Q: The target is a bacterial D-lyxose ketol-isomerase, with this sequence: MIRRSQIPAFQREAADLISKAGIVLRPEEVDRIAVADFGLSQVRVFGAQILTWVETTRYGAKVIALFPNQILPEHWHPPVGDDPGKEETIRVAWGVLYLYVEGTDTLKEGCIPKGKEGVFTARHEIRMLPGDQYTFPPGAKHWFLGGKEGAVVYSFSSVVRDALDGFTDPEIVRVTKIVED

The starting minibinder is: GRFAKQNLEQQFRELKELYDIAEELKSASGGGDKKIKKQLAFVYKKMKQMEDIIFDDDPAQREEFYEYLNR

This is the structural model for those sequences.
């Protein structure tokens, strides 16, 4: 969970990162940055800050800001009928992103928290700098680690169905609970 | 506040997305397709998780969502 009074500070911090990438934000867009904790109540450890620009019945476009050392947990984009799942391309705009995909275990910078080893199974580490790009096939498990200064990442995809995302960690829920204070 | 309303609308949009996906899969489920049944079960699991968080913490939000769903 996240306290209501904390949200504006997270949004401003995310907007500051996005601005470092040279991306212009309208004031009302800052207020629309989604702050996600994946139901784990430790948003700076497991979390993401997401501004959606476009979601149509054909494609999606958004920007993801990750705080320093923040983990976006392992997930995949499942099929719906004959649609094999969301195909997603990420492109780093600022900072360093550590991308983890299925393949040979080359884990180096990915410091998996104690007790979570069994729910981070994608162990092939890819260090991504500004301008680097990667396209996930549908259904591929992946997770992200923001570098020590954070990361700003474009995301372009086919039809977005993020509410249906699968997560390897059974403690994760897509909905972030916000508590009034 | 404006901020609070935007977050609730995001939650309702995501839950409605799961409802819409379930309807799409049910419409495609002619003759007991095992692949479609598995996908539908996964969708229902996600719906229950989301509803437990949104509705059980605030029963008034349940009524508000049903109005949203019927728009």
């Amino acid at each position: 969970m996240i306290r209501r009074s904390q949200i504006p500070a997270f949004q401003r911090e995310a907007a500051d990162l996005i601005s470092k990438a040279g991306i212009v934000l309208r004031p009302e867009e800052v207020d629309r940055i989604a702050v996600a904790d994946f139901g784990l109540s430790q948003v700076r450890v497991f979390g993401a800050q997401i501004l959606t620009w476009v979601e149509t019945t054909r494609y999606g476009a958004k920007v993801i800001a990750l705080f320093p050392n923040q983990i976006l947990p392992e997930h995949w984009h499942p099929p719906v009928g004959d649609d094999p799942g969301k195909e997603e391309t990420i492109r780093v705009a600022w900072g360093v992103l550590y991308l983890y995909v299925e393949g040979t275990d080359t884990l180096k910078e990915g410091c998996i928290p104690k007790g979570k080893e069994g729910v981070f199974t994608a162990r092939h580490e890819i260090r991504m700098l500004p301008g680097d790009q990667y396209t996930f096939p549908p259904g591929a498990k992946h997770w992200f680690l923001g570098g020590k200064e954070g990361a700003v990442v474009y995301s372009f995809s086919s039809v977005v169905r993020d509410a249906l995302d699968g997560f390897t960690d059974p403690e994760i829920v897509r909905v972030t609970k916000i508590v009034e204070d | 506040g404006r901020f609070a309303k935007q977050n609730l609308e995001q939650q309702f949009r995501e839950l409605k997305e799961l409802y819409d996906i379930a309807e799409e899969l049910k419409s495609a489920s002619g003759g007991g397709d095992k692949k479609i049944k598995k996908q539908l079960a996964f969708v229902y699991k996600k719906m229950k998780q989301m509803e437990d968080i949104i509705f059980d913490d605030d029963p008034a939000q349940r009524e508000e969502f049903y109005e949203y769903l019927n728009r």

A: Every structure and binding effect discussed here is computed, not measured.

Q: Binder Arg2 grazes target Asp31, while binder Gln39 rests against target Pro79 and Val80 and hydrogen-bonds to the Gly81 backbone. Do R2N and Q39F tend to improve or spoil binding?

A: They are predicted to spoil it badly, leaving no reliable bound arrangement. Phenylalanine cannot make glutamine's hydrogen bond, which may contribute. The starting design remains the reference, our best so far.

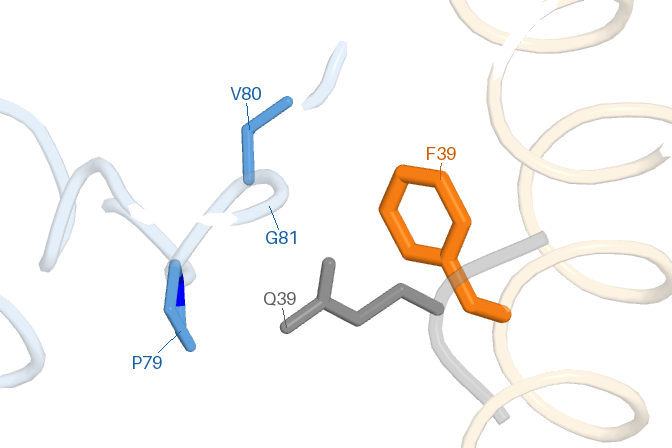
Q39F beside target Pro79, Val80 and Gly81, with the old side chain gray, the new one orange and target residues blue. In every panel, a dashed line is a polar contact in that particular model; the description keeps to bonds found in a majority of the models.

Q: Binder Met50 lies against target Val175. Will the target be bound less tightly after M50I together with Q39Y?

A: Yes, far less tightly in the prediction, which cannot place the binder with confidence. Tyrosine may fit the target loop poorly, though branched isoleucine could also be responsible.

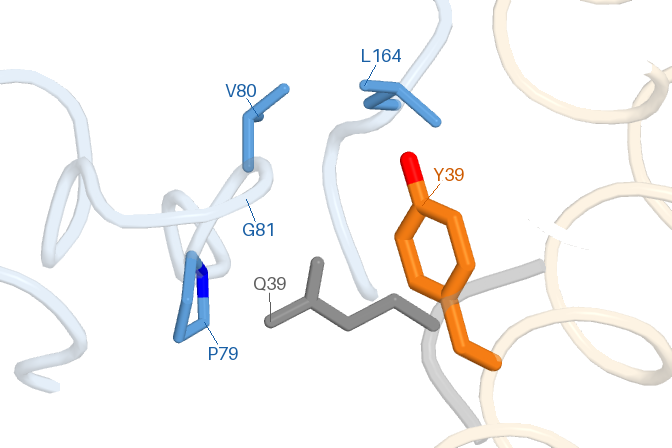
Q39Y beside target Pro79, Val80, Gly81 and Leu164.

Q: Binder Ile21 touches target Val80, Arg161 and Leu164. Does I21M, with Q39Y and M50V, improve complementarity?

A: No, predicted binding worsens sharply, and no dependable contacts emerge. An aromatic ring replacing Gln39 is common to all three variants, making it the leading suspect.

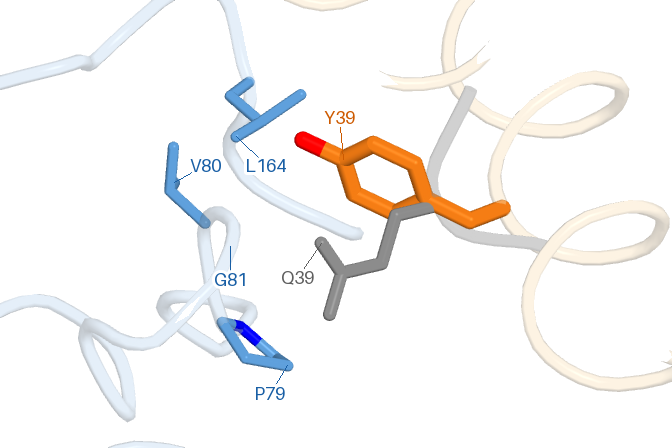
Q39Y with target Pro79, Val80, Gly81 and Leu164.

Q: Binder Gln6 has no lasting target contact. Does Q6E, together with shortening Ile21 through I21V, impair binding?

A: No, predicted binding is left about intact, and the reference stays. Val21 keeps only target Val80, so isoleucine's additional reach appears dispensable. Glu6 finds no steady partner.

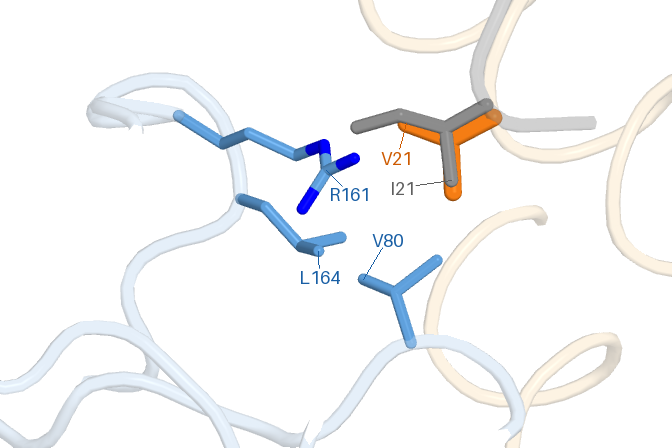
I21V beside target Val80, Arg161 and Leu164.

Q: On the binder's first helix, Phe3 meets target Arg4 and Ile7, and Leu18 meets target Ala163 and Leu164. Is the F3L, L18H variant expected to keep, gain or lose binding?

A: It is expected to lose a great deal. Leu3 only brushes target Arg4 and Glu180. His18 keeps the same partners, but nearby binder Glu17 and Ile21 lose their packing against target Arg161. Either the missing phenyl ring or a polar side chain on a nonpolar patch could explain it.

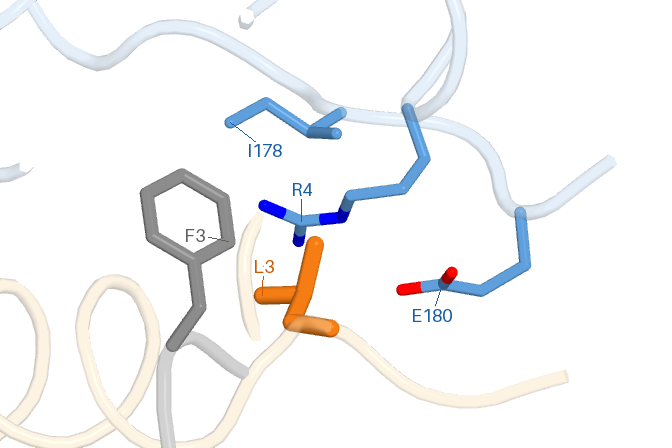
F3L near target Arg4, Ile178 and Glu180, with the old binder overlaid on the new pose.

Q: Binder Glu17 touches target Arg161 and Ala163, while binder Lys46 lies along target Leu164 and hydrogen-bonds to the Asp165 backbone. Is the E17L, K46F variant stronger or weaker than the reference?

A: Much weaker, by prediction, with no convincing complex. Lysine offers both a nonpolar stem and a hydrogen-bonding tip, and losing that tip may matter.

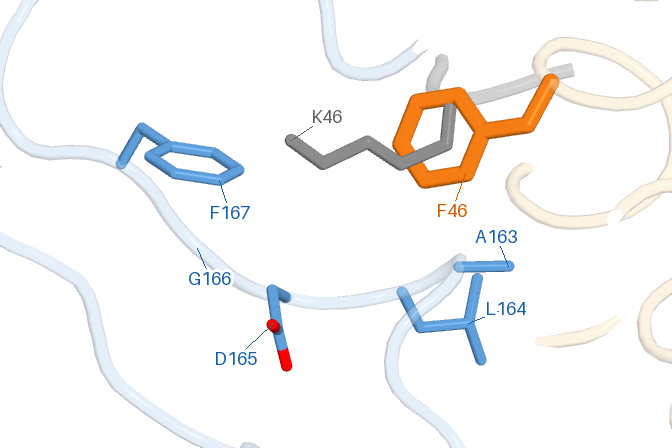
K46F beside target Leu164, Asp165 and Gly166.

Q: Returning to binder Gln39 on the target's Pro79 loop and binder Met50 on target Val175, do Q39R and M50Y tend to improve or spoil binding?

A: They tend to spoil it in the model. Arg39 retains the bond to target Gly81 but loses the packing on Pro79 and Val80, a plausible cost. Tyr50 reaches target Ala163 as well as Val175, while binder Phe3 leaves target Arg4 and Ile7.

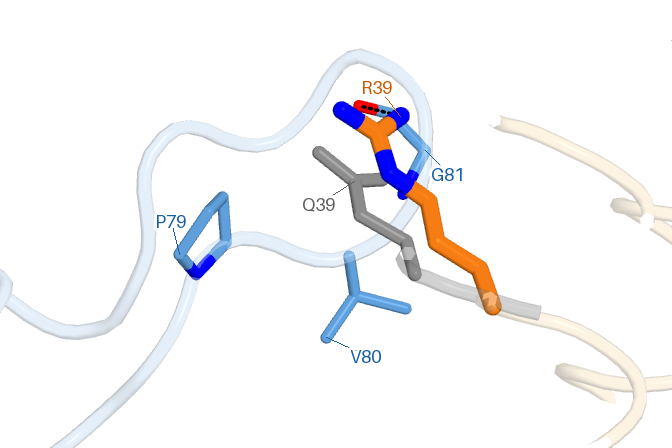
Q39R beside target Pro79, Val80 and Gly81.

Q: Binder Leu25 touches target Val80, Lys46 bonds to target Asp165, and Ile53 touches target Val173. Will binding be looser after L25K, K46A and I53M?

A: Yes, it is predicted to be far looser, with the binder's placement uncertain. A charge beside nonpolar Val80 and removal of the Lys46 hydrogen bond are both possible causes.

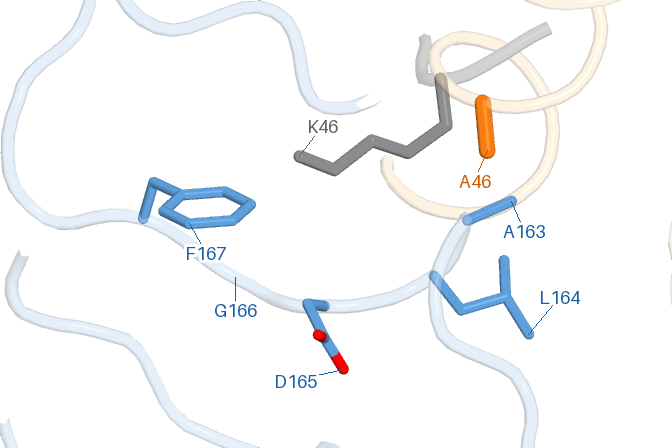
K46A beside target Leu164, Asp165 and Gly166.

Q: Binder Glu17 leans on target Arg161 and Ala163, Glu24 forms a salt bridge with that arginine, and Ala28 has no steady contact. Do E17Q, E24R and A28Q improve complementarity?

A: Yes, predicted binding improves, and this variant becomes the reference. Gln17 stays against target Arg161 and hydrogen-bonds to the Val160 backbone, while Gln28 grazes target Gly81. Glutamine's amide can donate a hydrogen bond where glutamate cannot, which may offset placing positive Arg24 near Arg161. No single mutation can take the credit.

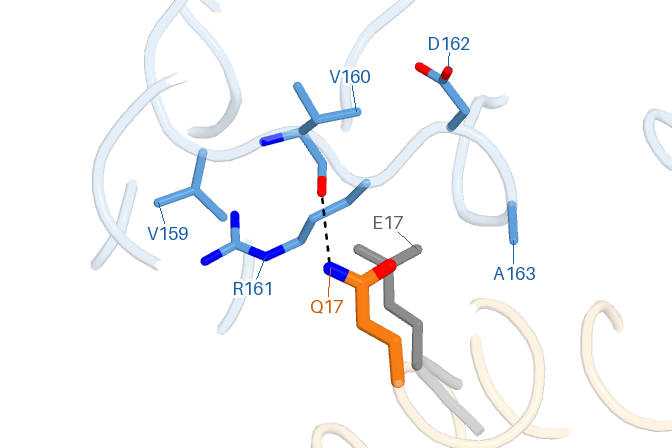
E17Q beside target Val160, Arg161 and Ala163.

Q: In this reference, binder Phe3 touches target Pro8 and Asp31, Gln39 holds its loop, and Phe42 touches target Pro78 and Leu164. Do F3L, Q39I and F42Y impair binding?

A: Yes, modelled binding is impaired. Tyr42 gains a hydrogen bond to the target's Leu164 backbone, but Leu3 has no stable contact and Ile39 only skims target Gly81. Those losses probably outweigh the gain.

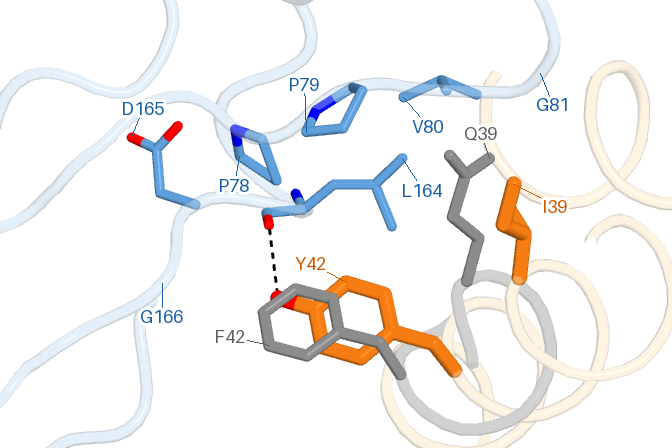
F42Y and Q39I near target Pro78, Pro79, Val80, Gly81 and Leu164.

Q: Binder Ala4 brushes target Arg4 and Glu180, and Ile53 now rests on target Val175 and Lys177. Should A4E and I53H, with F42R replacing the ring by target Leu164, keep, gain or lose binding?

A: A large loss is expected. Glu4 forms a salt bridge with target Arg4 and His53 keeps both partners, but Arg42 makes only glancing contacts. A charged side chain may suit this largely nonpolar spot poorly.

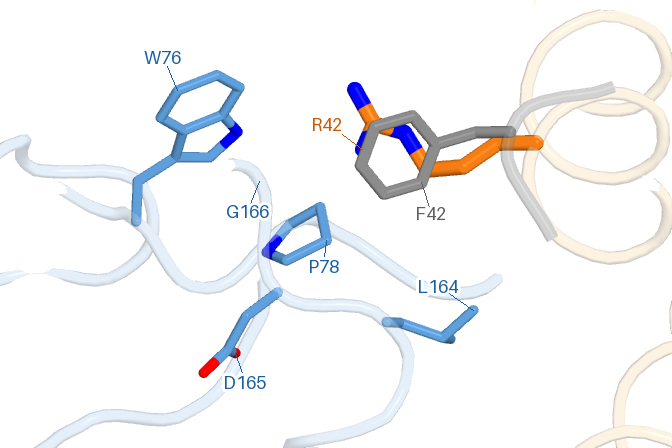
F42R beside target Trp76, Pro78 and Leu164.

Q: Binder Gly1 has no regular partner, and Phe42 sits against target Pro78 and Leu164. Is the G1D, F42H variant stronger or weaker than the reference?

A: Stronger, by prediction, so both mutations join the reference. Asp1 pairs with target Arg4, though it also nears negative Glu180. His42 lies against target Leu164 and hydrogen-bonds to its backbone. A compact polar ring seems to suit this spot, but the salt bridge could also supply the gain.

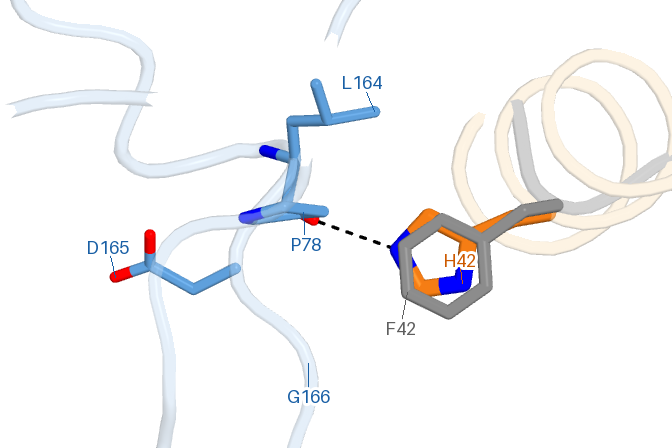
F42H beside target Pro78, Leu164, Asp165 and Gly166.

Q: Binder Gln11 touches target Val175, and Leu18 covers target Ala163 and Leu164. Do Q11M and L18K, with Q39R at the Pro79 loop, tend to improve or spoil binding?

A: They are predicted to spoil it severely, and no trustworthy arrangement remains. Burying lysine against nonpolar residues is probably costly, although the other mutations may contribute.

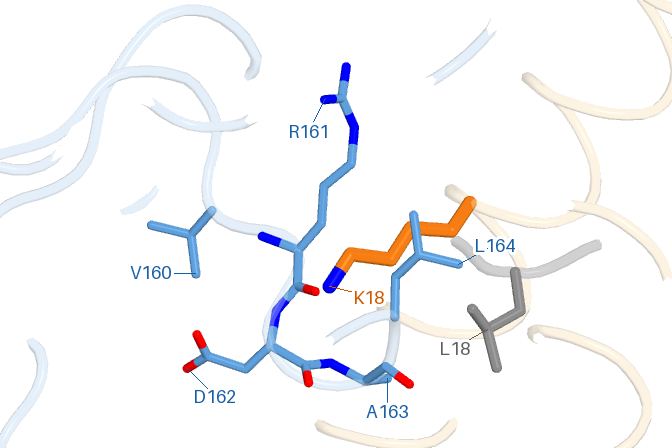
L18K near target Ala163 and Leu164, with the variant overlaid on the earlier design's pose.

Q: Binder Arg2 now lacks a steady contact, and Met50 still meets target Val175. Will the target be held less tightly after R2K and M50Y?

A: No, about equally tightly in the model, so the reference stands. Lys2 stays free, and Tyr50 spans target Ala163 and Val175. There seems to be room for tyrosine, which points toward Q39R as the problem in their earlier pairing.

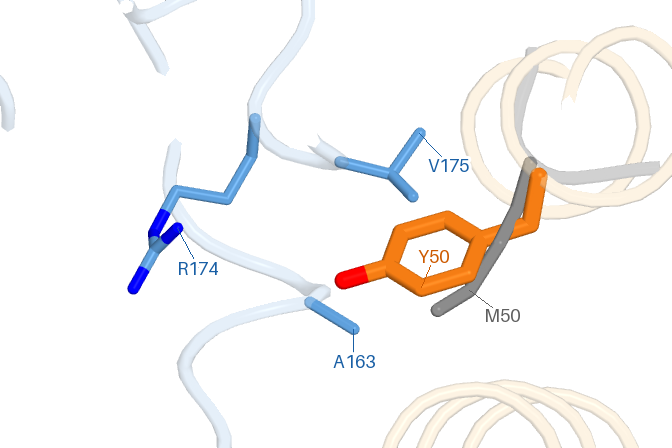
M50Y beside target Ala163, Arg174 and Val175.

Q: Binder Phe3 now nestles against target Arg4, Ile7 and Ile178, while Asp57 has no stable partner. Do F3V and D57M, with M50Y, improve complementarity?

A: No, computed binding worsens. Met57 reaches target Lys177 and Tyr50 repeats its contacts, but Val3 scarcely reaches the target. Since M50Y is tolerated in the previous variant, losing the large ring is the likeliest cause.

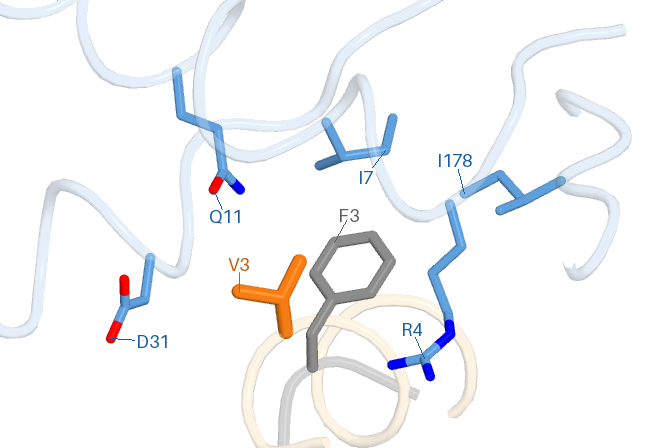
F3V near target Arg4, Ile7, Gln11, Asp31 and Ile178.

Q: Binder Gln39 and His42 bond to the target backbone at Gly81 and Leu164, and Met50 touches target Val175. Do Q39F, H42W and M50W impair binding?

A: Yes, predicted binding is greatly impaired. All three rings find packing partners, but both hydrogen bonds vanish, the binder shifts, and its Asp1 and Phe3 leave target Arg4. The added bulk may push it out of position.

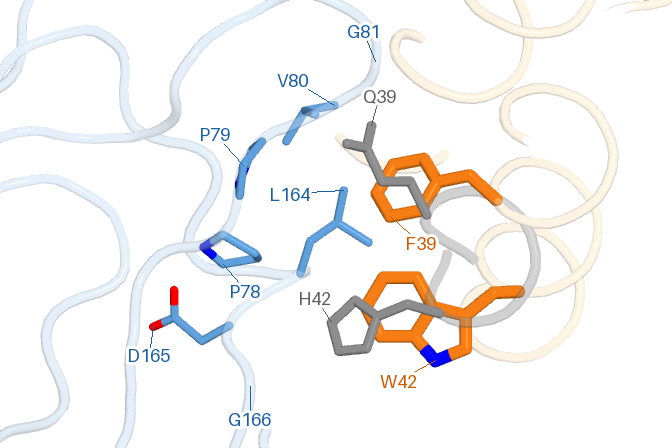
Q39F and H42W near target Pro78, Val80, Gly81 and Leu164.

Q: Binder Ile53 touches target Val175 and Lys177, and Asp56 forms a salt bridge with that lysine. With Q39F at the Pro79 loop, do I53E and D56Y give a stronger or weaker binder?

A: A far weaker one is predicted, with no clear bound position. Losing a hydrogen bond, a nonpolar contact and a charge pair could each contribute.

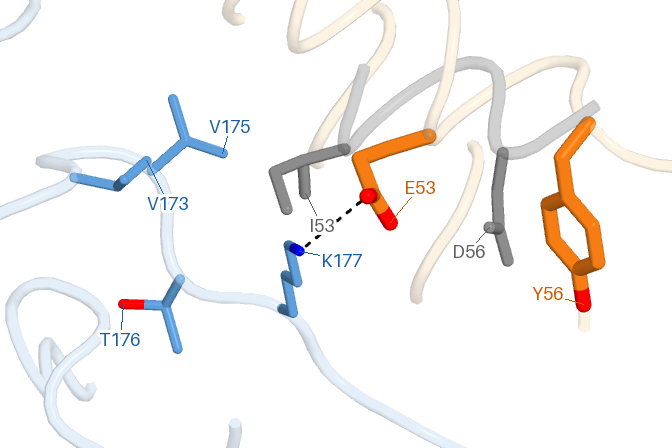
I53E and D56Y near target Val173, Val175, Thr176 and Lys177.

Q: Which design is best overall?

A: The one carrying G1D, E17Q, E24R, A28Q and F42H, which has a confidently modelled interface and is predicted to bind far better than the start: DRFAKQNLEQQFRELKQLYDIAERLKSQSGGGDKKIKKQLAHVYKKMKQMEDIIFDDDPAQREEFYEYLNR

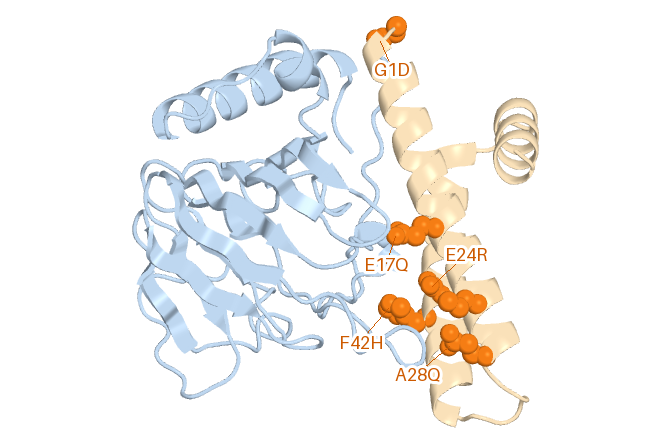
The final complex, with the target pale blue, the binder pale orange and side chains that differ from the start as orange spheres.

Q: What does this target want from a binder?

A: The predictions favor nonpolar cover for target Val80, Leu164 and Val175, supplied by binder Leu18, Ile21, Leu25, Val43, Met50 and Ile53. Valine at 21 and tyrosine at 50 appear tolerated. Around that core, they favor side chains that hydrogen-bond to the target backbone: binder Gln17, Gln39, His42 and Lys46. At the edges, binder Phe3 provides a large ring, and Asp1 and Asp56 pair with target Arg4 and Lys177.

Because the mutations come in groups, individual preferences are inferences. Still, the predictions argue against replacing Gln39, especially with an aromatic residue, shrinking Phe3, removing Lys46, or putting positive charge at binder positions 18 and 42.